The target is the Ner winged helix-turn-helix DNA-binding domain-containing protein from Rhodobacterales.

Target sequence: MLDQNRHKEIKRRLRECGTSITQIARDIGKDQSTVTIVSQGHRKSDPIQRAIAERLGTTAEALFPERYKEENG

Starting antibody Fv, numbered sequentially along each chain: VH: EVQLVESGGGLVQPGGSLRLSCAASGYTFTDHFMNWVRQAPGKGLEWVGMIHPKSLITRYNQKFKDRFTISVDKSKNTLYLQMNSLRAEDTAVYYCARDEKLGKVLVILYWGQGTLVTVSS VL: DIQMTQSPSSLSASVGDRVTITCRASKTINNELAWYQQKPGKAPKLLIYSASRLQSGVPSRFSGSGSGTDFTLTISSLQPEDFATYYCQQYYLPFYTFGQGTKVEIK

The two are predicted to dock like this:
Amino acid sequence: MLDQNRHKEIKRRLRECGTSITQIARDIGKDQSTVTIVSQGHRKSDPIQRAIAERLGTTAEALFPERYKEENG
Amino acid sequence: EVQLVESGGGLVQPGGSLRLSCAASGYTFTDHFMNWVRQAPGKGLEWVGMIHPKSLITRYNQKFKDRFTISVDKSKNTLYLQMNSLRAEDTAVYYCARDEKLGKVLVILYWGQGTLVTVSS
Amino acid sequence: DIQMTQSPSSLSASVGDRVTITCRASKTINNELAWYQQKPGKAPKLLIYSASRLQSGVPSRFSGSGSGTDFTLTISSLQPEDFATYYCQQYYLPFYTFGQGTKVEIK
């Protein structure tokens, strides 16, 4: 599901941490567009979601709760 | 059981340097953010910074980022705090502390006993 | 930076009293707040996370409430072992900040 508000908040919080979606993409060897579409909700990717969450000091389950329903029960 | 043991504290003169160590055991060292938190005598807790030992993602309290460096040695399961250009106000007990996943959040759960650093002429 | 301001700085209360400590964040932190207890000469101990969730092993007389910027730690019936200093801490950003602490003294 698309979540434009969450995506904007992710970009803002990453900027406060001195990084960006572009820098994360570079760090993990992915195209910037691939990380962007995961952040926007067009695609699910556990590795990319964990990479974003780690830079924000949280978990992928907290940041993308709808994508981890099985762990949340 | 999770154990965190700080060492390397002691007396140092202003302008000096000191490296603190935190030996970690009882868990997979590379799975958790590790923190340094300090407490000056009679004062409150002050977060110094954190590092993830696998990704090496590091965050600092901006107050310290020019003088303090956090690092790890994964082969020794050890966290370090390098402190340079020390000042009297850096006198404190320094704790290492480990984040834990509780529910969906990461929060500091485990603490070492602390090591005392005294900066005095 | 997110500043955390605790109130009061200290208080004295009797065994059995209800004690309330407040913590205010300088900007919204949603519910990403923890409470710690520290006894003299010891490391802090986690009491509450996510503003209101009680950590395992913590007595049920401790409770937390609030969201956004205003948070409360309550001890419903103060016990002698609750003599300690209490700290709030935000983890909304990966630049943690603690409140200045609240010292609870038992009369």

Every structure and effect described here is computed by a predictive model, not measured.

The first design carries light L93F + P94M + F95Y. Light Leu93 grazes target Glu16, Pro94 rests against target Cys17 and Leu56, and Phe95 also meets Cys17. It ranks far lower than the starting antibody, which remains the incumbent. No reliable pose emerges; the mutations may spoil the fit around Cys17.

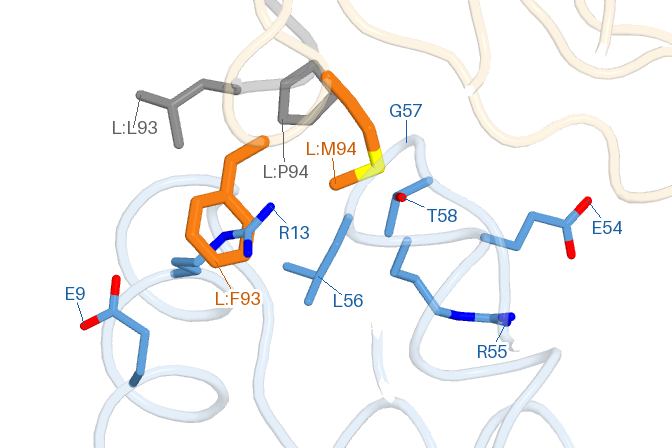
Light P94M + L93F overlaid on the earlier pose near target Arg13 and Leu56, with old side chains gray, new ones orange and target residues blue. The close-ups each come from a single predicted structure, whose polar contacts are dashed; only those that persist from model to model count as bonds in the text.

Heavy I57Y + L106A comes next, with light Y92Q. Heavy Ile57 lies against target Glu54 and Arg55, heavy Leu106 covers target Thr58 and Thr59, and light Tyr92 hydrogen-bonds to target Glu9, Arg12 and Arg13. Computed binding goes down sharply. The antibody cannot be placed with confidence, perhaps because three contact patches change at once.

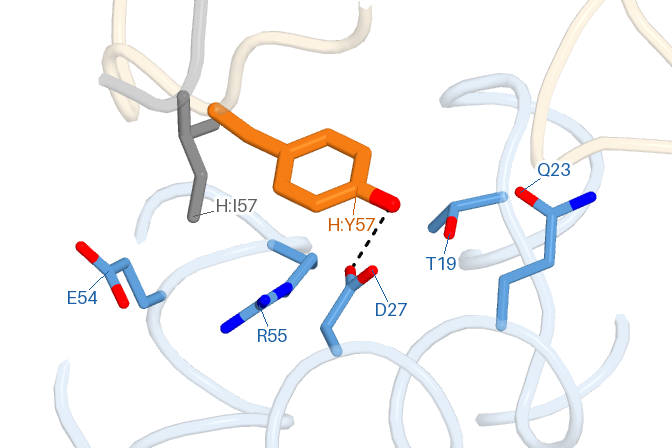
Heavy I57Y near target Glu54 and Arg55.

Heavy S55T + K101V alters a serine hydrogen-bonded to target Glu54 and a lysine that touches target Thr59 and forms a salt bridge with Glu61. The predicted effect is negative. The pose is uncertain, but valine cannot pair with a carboxylate, a plausible cost.

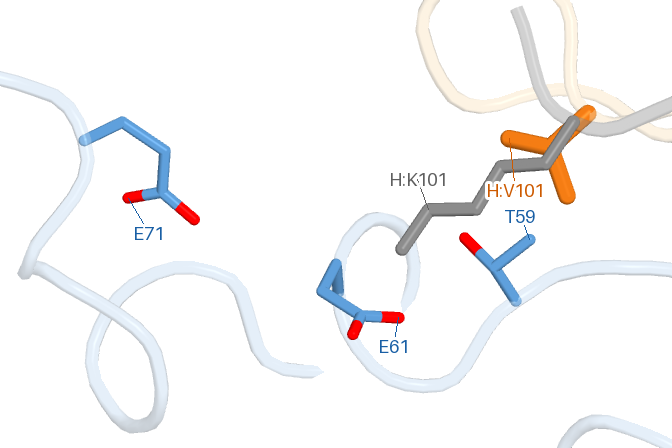
Heavy K101V near target Thr59 and Glu61.

In heavy F33M + K104W + L106W, the outgoing phenylalanine touches target Glu54 and the leucine covers target Thr58 and Thr59. The lysine lies along target Glu61 and Ala62, its backbone bonded to Thr59. This design is expected to be a much weaker binder. It has no dependable pose; two bulky indoles may be hard to accommodate.

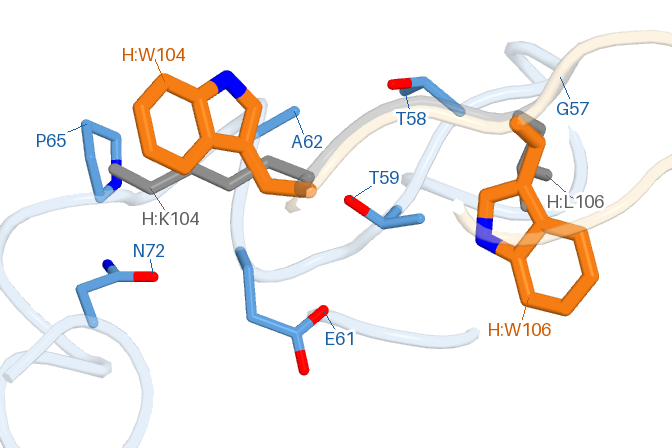
Heavy K104W + L106W overlaid on the earlier pose near target Thr58, Thr59 and Glu61.

Heavy H52K + K104V replaces that same lysine and a histidine that touches and hydrogen-bonds to target Glu54. The design ranks higher and becomes the incumbent. Heavy Lys52 forms a salt bridge with Glu54, while heavy Val104 keeps its predecessor's contacts and adds target Asn72. Light Tyr92 and Leu93 also settle against target Arg13. Lysine, more reliably charged than histidine, probably suits the glutamate, though neither mutation is tested alone.

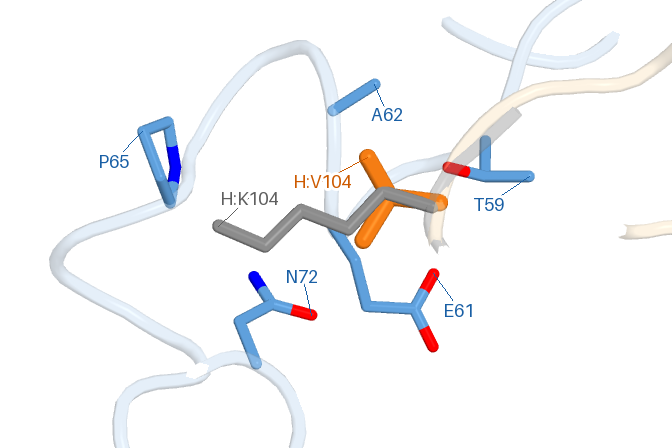
Heavy K104V near target Glu61, Ala62 and Asn72.

Heavy S55W + R59D changes two hydrogen-bond donors, the serine to target Glu54 and the arginine to the backbone of target Arg55. The result is far inferior by the score. No trustworthy pose is found, but aspartate cannot donate the arginine's bond and may be repelled by Glu54.

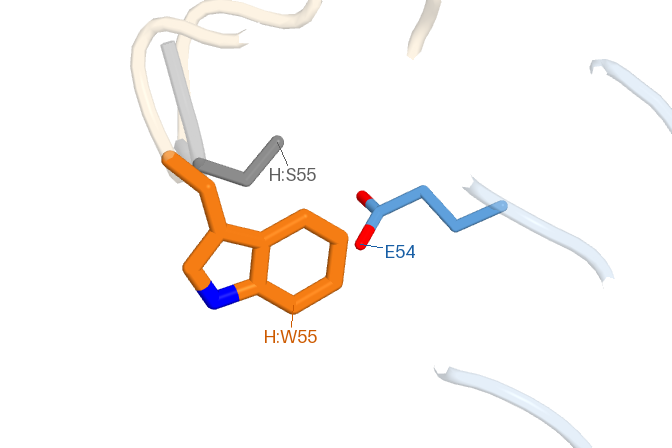
Heavy S55W overlaid on the earlier pose beside target Glu54.

Light E32D + P94G shortens a glutamate that only brushes target Arg13 and removes the proline ring from target Cys17 and Leu56. The predicted effect is strongly negative. The pose is unresolved; glycine plausibly sacrifices both nonpolar contact and loop rigidity.

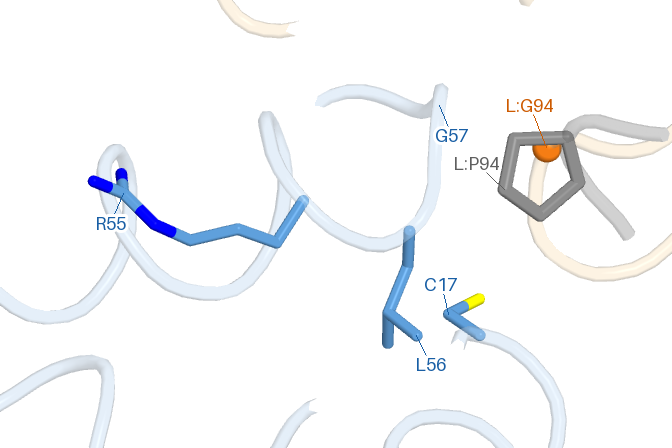
Light P94G overlaid on the earlier pose near target Cys17 and Leu56.

Heavy K101L + V104K + L106T changes three residues that together cover target Thr58, Thr59, Glu61, Ala62 and Asn72. Computed binding goes down. The new leucine touches target Ala62, the lysine target Pro65 and the threonine target Thr58. Losing the salt bridge to Glu61 and the backbone bond to Thr59 probably outweighs a new bridge between light Glu32 and target Arg13.

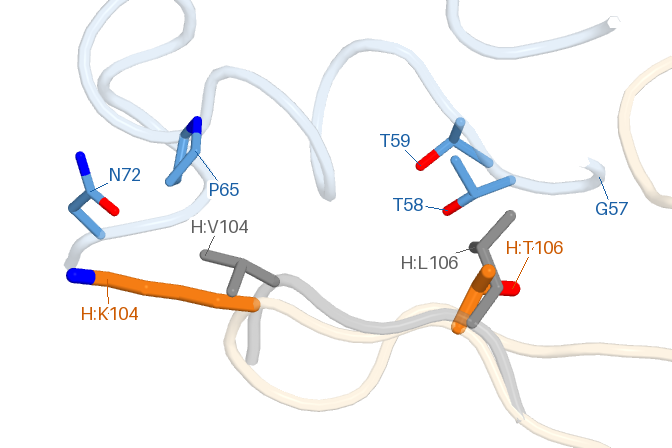
Heavy V104K + L106T near target Thr58 and Pro65, with the old binder overlaid on the new pose.

Heavy K52R + V104L is joined by light F95M. In the incumbent, the lysine pairs with target Glu54, the valine contacts target Thr59, Glu61, Ala62 and Asn72, and the phenylalanine meets target Cys17. The design ranks much lower. Heavy Arg52 keeps the salt bridge and light Glu32 gains one to target Arg13, but heavy Leu104 misses Asn72 and light Met95 finds no lasting partner. The lost packing may be responsible.

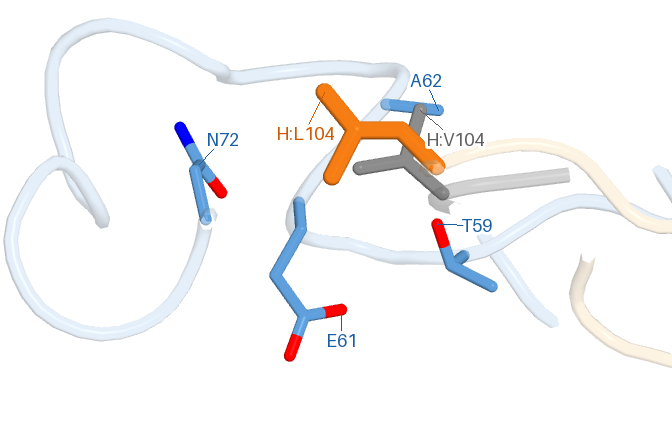
Heavy V104L near target Glu61, Ala62 and Asn72.

Heavy F33L with light P94T + F95D replaces the ring beside target Glu54 and both rings at target Cys17. A far weaker binder is expected. The pose shifts: light Asp95 pairs with target Arg13 but approaches the like-charged Glu16, light Thr94 meets target Thr58, and heavy Leu33 skims target Gly57 and Thr58. Heavy Lys101 loses its salt bridge. Polar side chains seem ill suited to the nonpolar patch at Cys17.

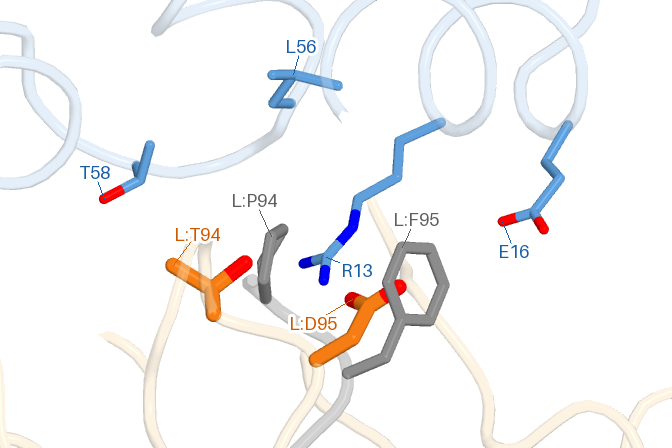
Light P94T + F95D near target Arg13, Glu16 and Thr58, with the old binder overlaid on the new pose.

Heavy H32Y + V104R comes with light N31S. Of the outgoing residues, only the valine steadily touches the target, at Thr59, Glu61, Ala62 and Asn72. Computed binding goes up, and all three mutations enter the incumbent. Heavy Arg104 keeps the bond to Thr59, hydrogen-bonds to the target backbone at Glu61, Pro65, Tyr68 and Lys69, and forms a salt bridge with target Glu70. Its reach and multiple donors are the likeliest explanation, although the other two mutations, still without steady contacts, could act indirectly.

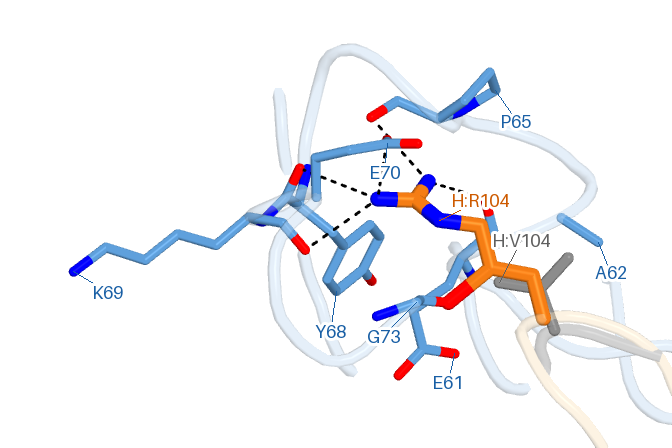
Heavy V104R among target Glu61, Pro65, Tyr68, Lys69 and Glu70.

Heavy S55F + L106F puts aromatic rings in place of the serine bonded to target Glu54 and the leucine over target Thr58 and Thr59. By the score, it is greatly inferior. In a shifted pose, heavy Phe55 leans on target Glu54 and Arg55, and heavy Phe106 on target Gly57 and Thr58. The serine's hydrogen bond and the salt bridge of heavy Lys101 are gone, suggesting that added bulk displaces polar partners.

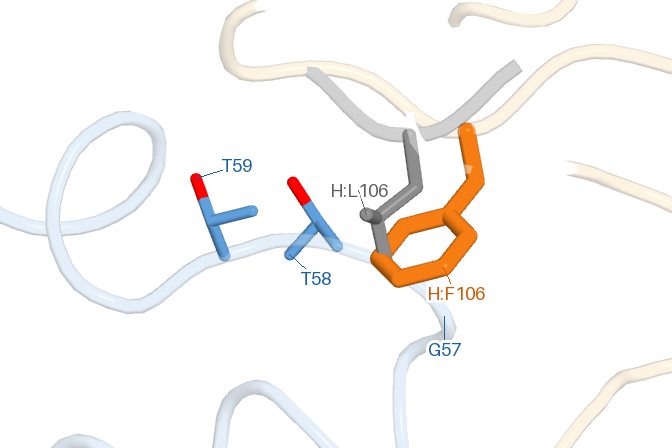
Heavy L106F near target Gly57, Thr58 and Thr59.

Heavy F33Y + G103T modifies the ring against target Glu54 and a glycine with no stable contact. The design ranks lower. Heavy Tyr33 bonds to the backbone of Glu54 and heavy Thr103 grazes target Glu71, while heavy Arg104 loses its packing against target Pro65. The new bond may not repay that disturbance.

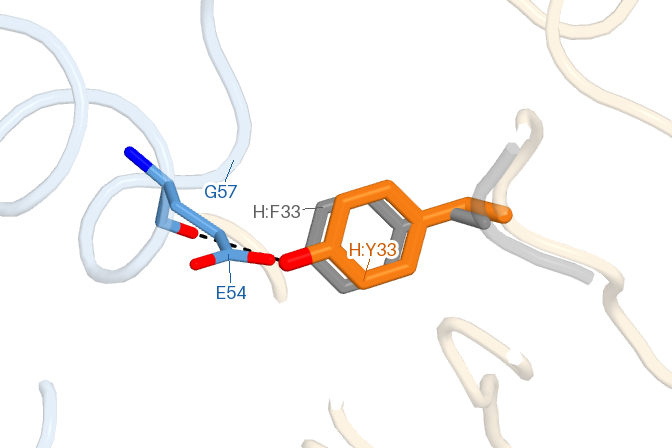
Heavy F33Y near target Glu54 and Gly57.

Heavy G103Y with light E32D changes two residues that lack steady target contacts in the incumbent. The predicted effect is positive, and both are kept. Heavy Tyr103 hydrogen-bonds to target Glu70, whereas light Asp32 has no regular partner. The tyrosine probably helps by extending the interface, though its share is not isolated.

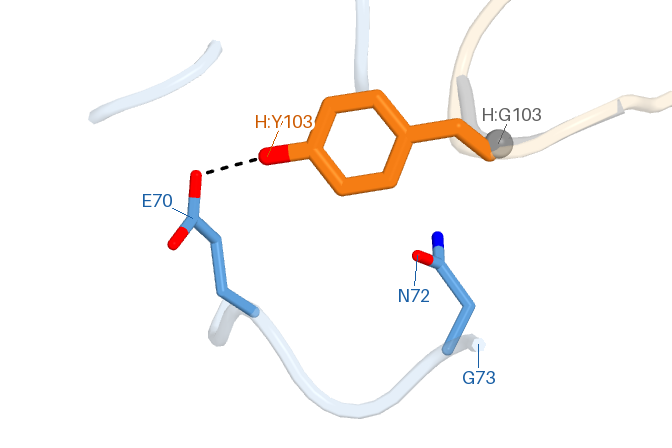
Heavy G103Y near target Glu70 and Asn72.

Heavy F33Y is paired with light P94E. The phenylalanine now only skims target Glu54 and Gly57, while the proline still rests on target Cys17 and Leu56. Computed binding goes down steeply. No credible pose results, but a charge on this nonpolar patch is a likely liability.

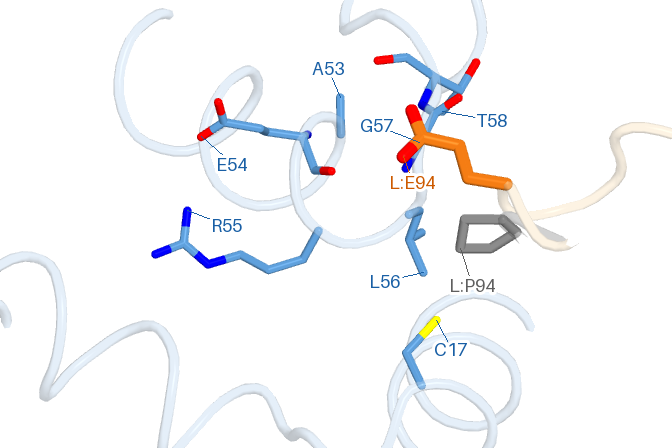
Light P94E overlaid on the earlier pose near target Cys17 and Leu56.

The best design overall carries heavy H32Y + H52K + G103Y + K104R and light N31S + E32D. It ranks far higher than the start, and its interface is predicted with confidence.

Final sequence: VH: EVQLVESGGGLVQPGGSLRLSCAASGYTFTDYFMNWVRQAPGKGLEWVGMIKPKSLITRYNQKFKDRFTISVDKSKNTLYLQMNSLRAEDTAVYYCARDEKLYRVLVILYWGQGTLVTVSS VL: DIQMTQSPSSLSASVGDRVTITCRASKTINSDLAWYQQKPGKAPKLLIYSASRLQSGVPSRFSGSGSGTDFTLTISSLQPEDFATYYCQQYYLPFYTFGQGTKVEIK

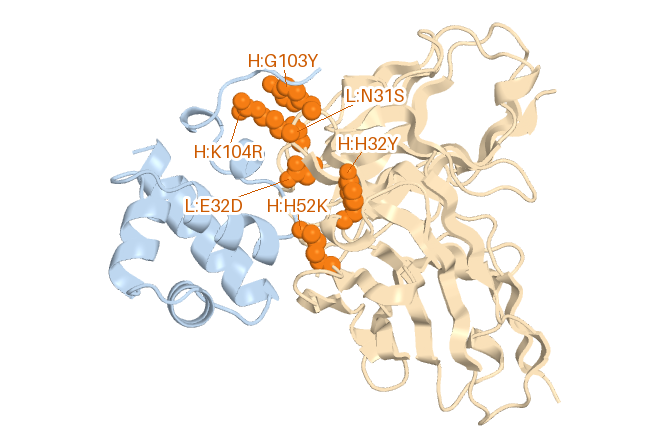
The final complex, with the target pale blue, the binder pale orange and side chains that differ from the start as orange spheres.

The predictions favor positive charges and hydrogen-bond donors facing the target's glutamates: heavy Lys52 and Ser55 at Glu54, heavy Lys101 at Glu61, and heavy Tyr103 at Glu70. They also favor long donors that reach the target backbone, with heavy Arg59 at Arg55 and heavy Arg104 at Glu61, Pro65 and Tyr68.

The preferred packing is aliphatic at heavy Ile57, over target Glu54 and Arg55, and at heavy Leu106, over target Thr58 and Thr59. The nonpolar rings of light Pro94 and Phe95 cover target Cys17, while light Tyr92 and Leu93 engage the target helix bearing Glu9, Arg13 and Glu16.

Designs rank lower when they replace light Pro94, light Phe95 or heavy Phe33, remove the charge of heavy Lys101, put aromatic bulk at heavy position 55, or enlarge or shrink heavy Leu106. Because every design combines mutations, each of these preferences remains an inference.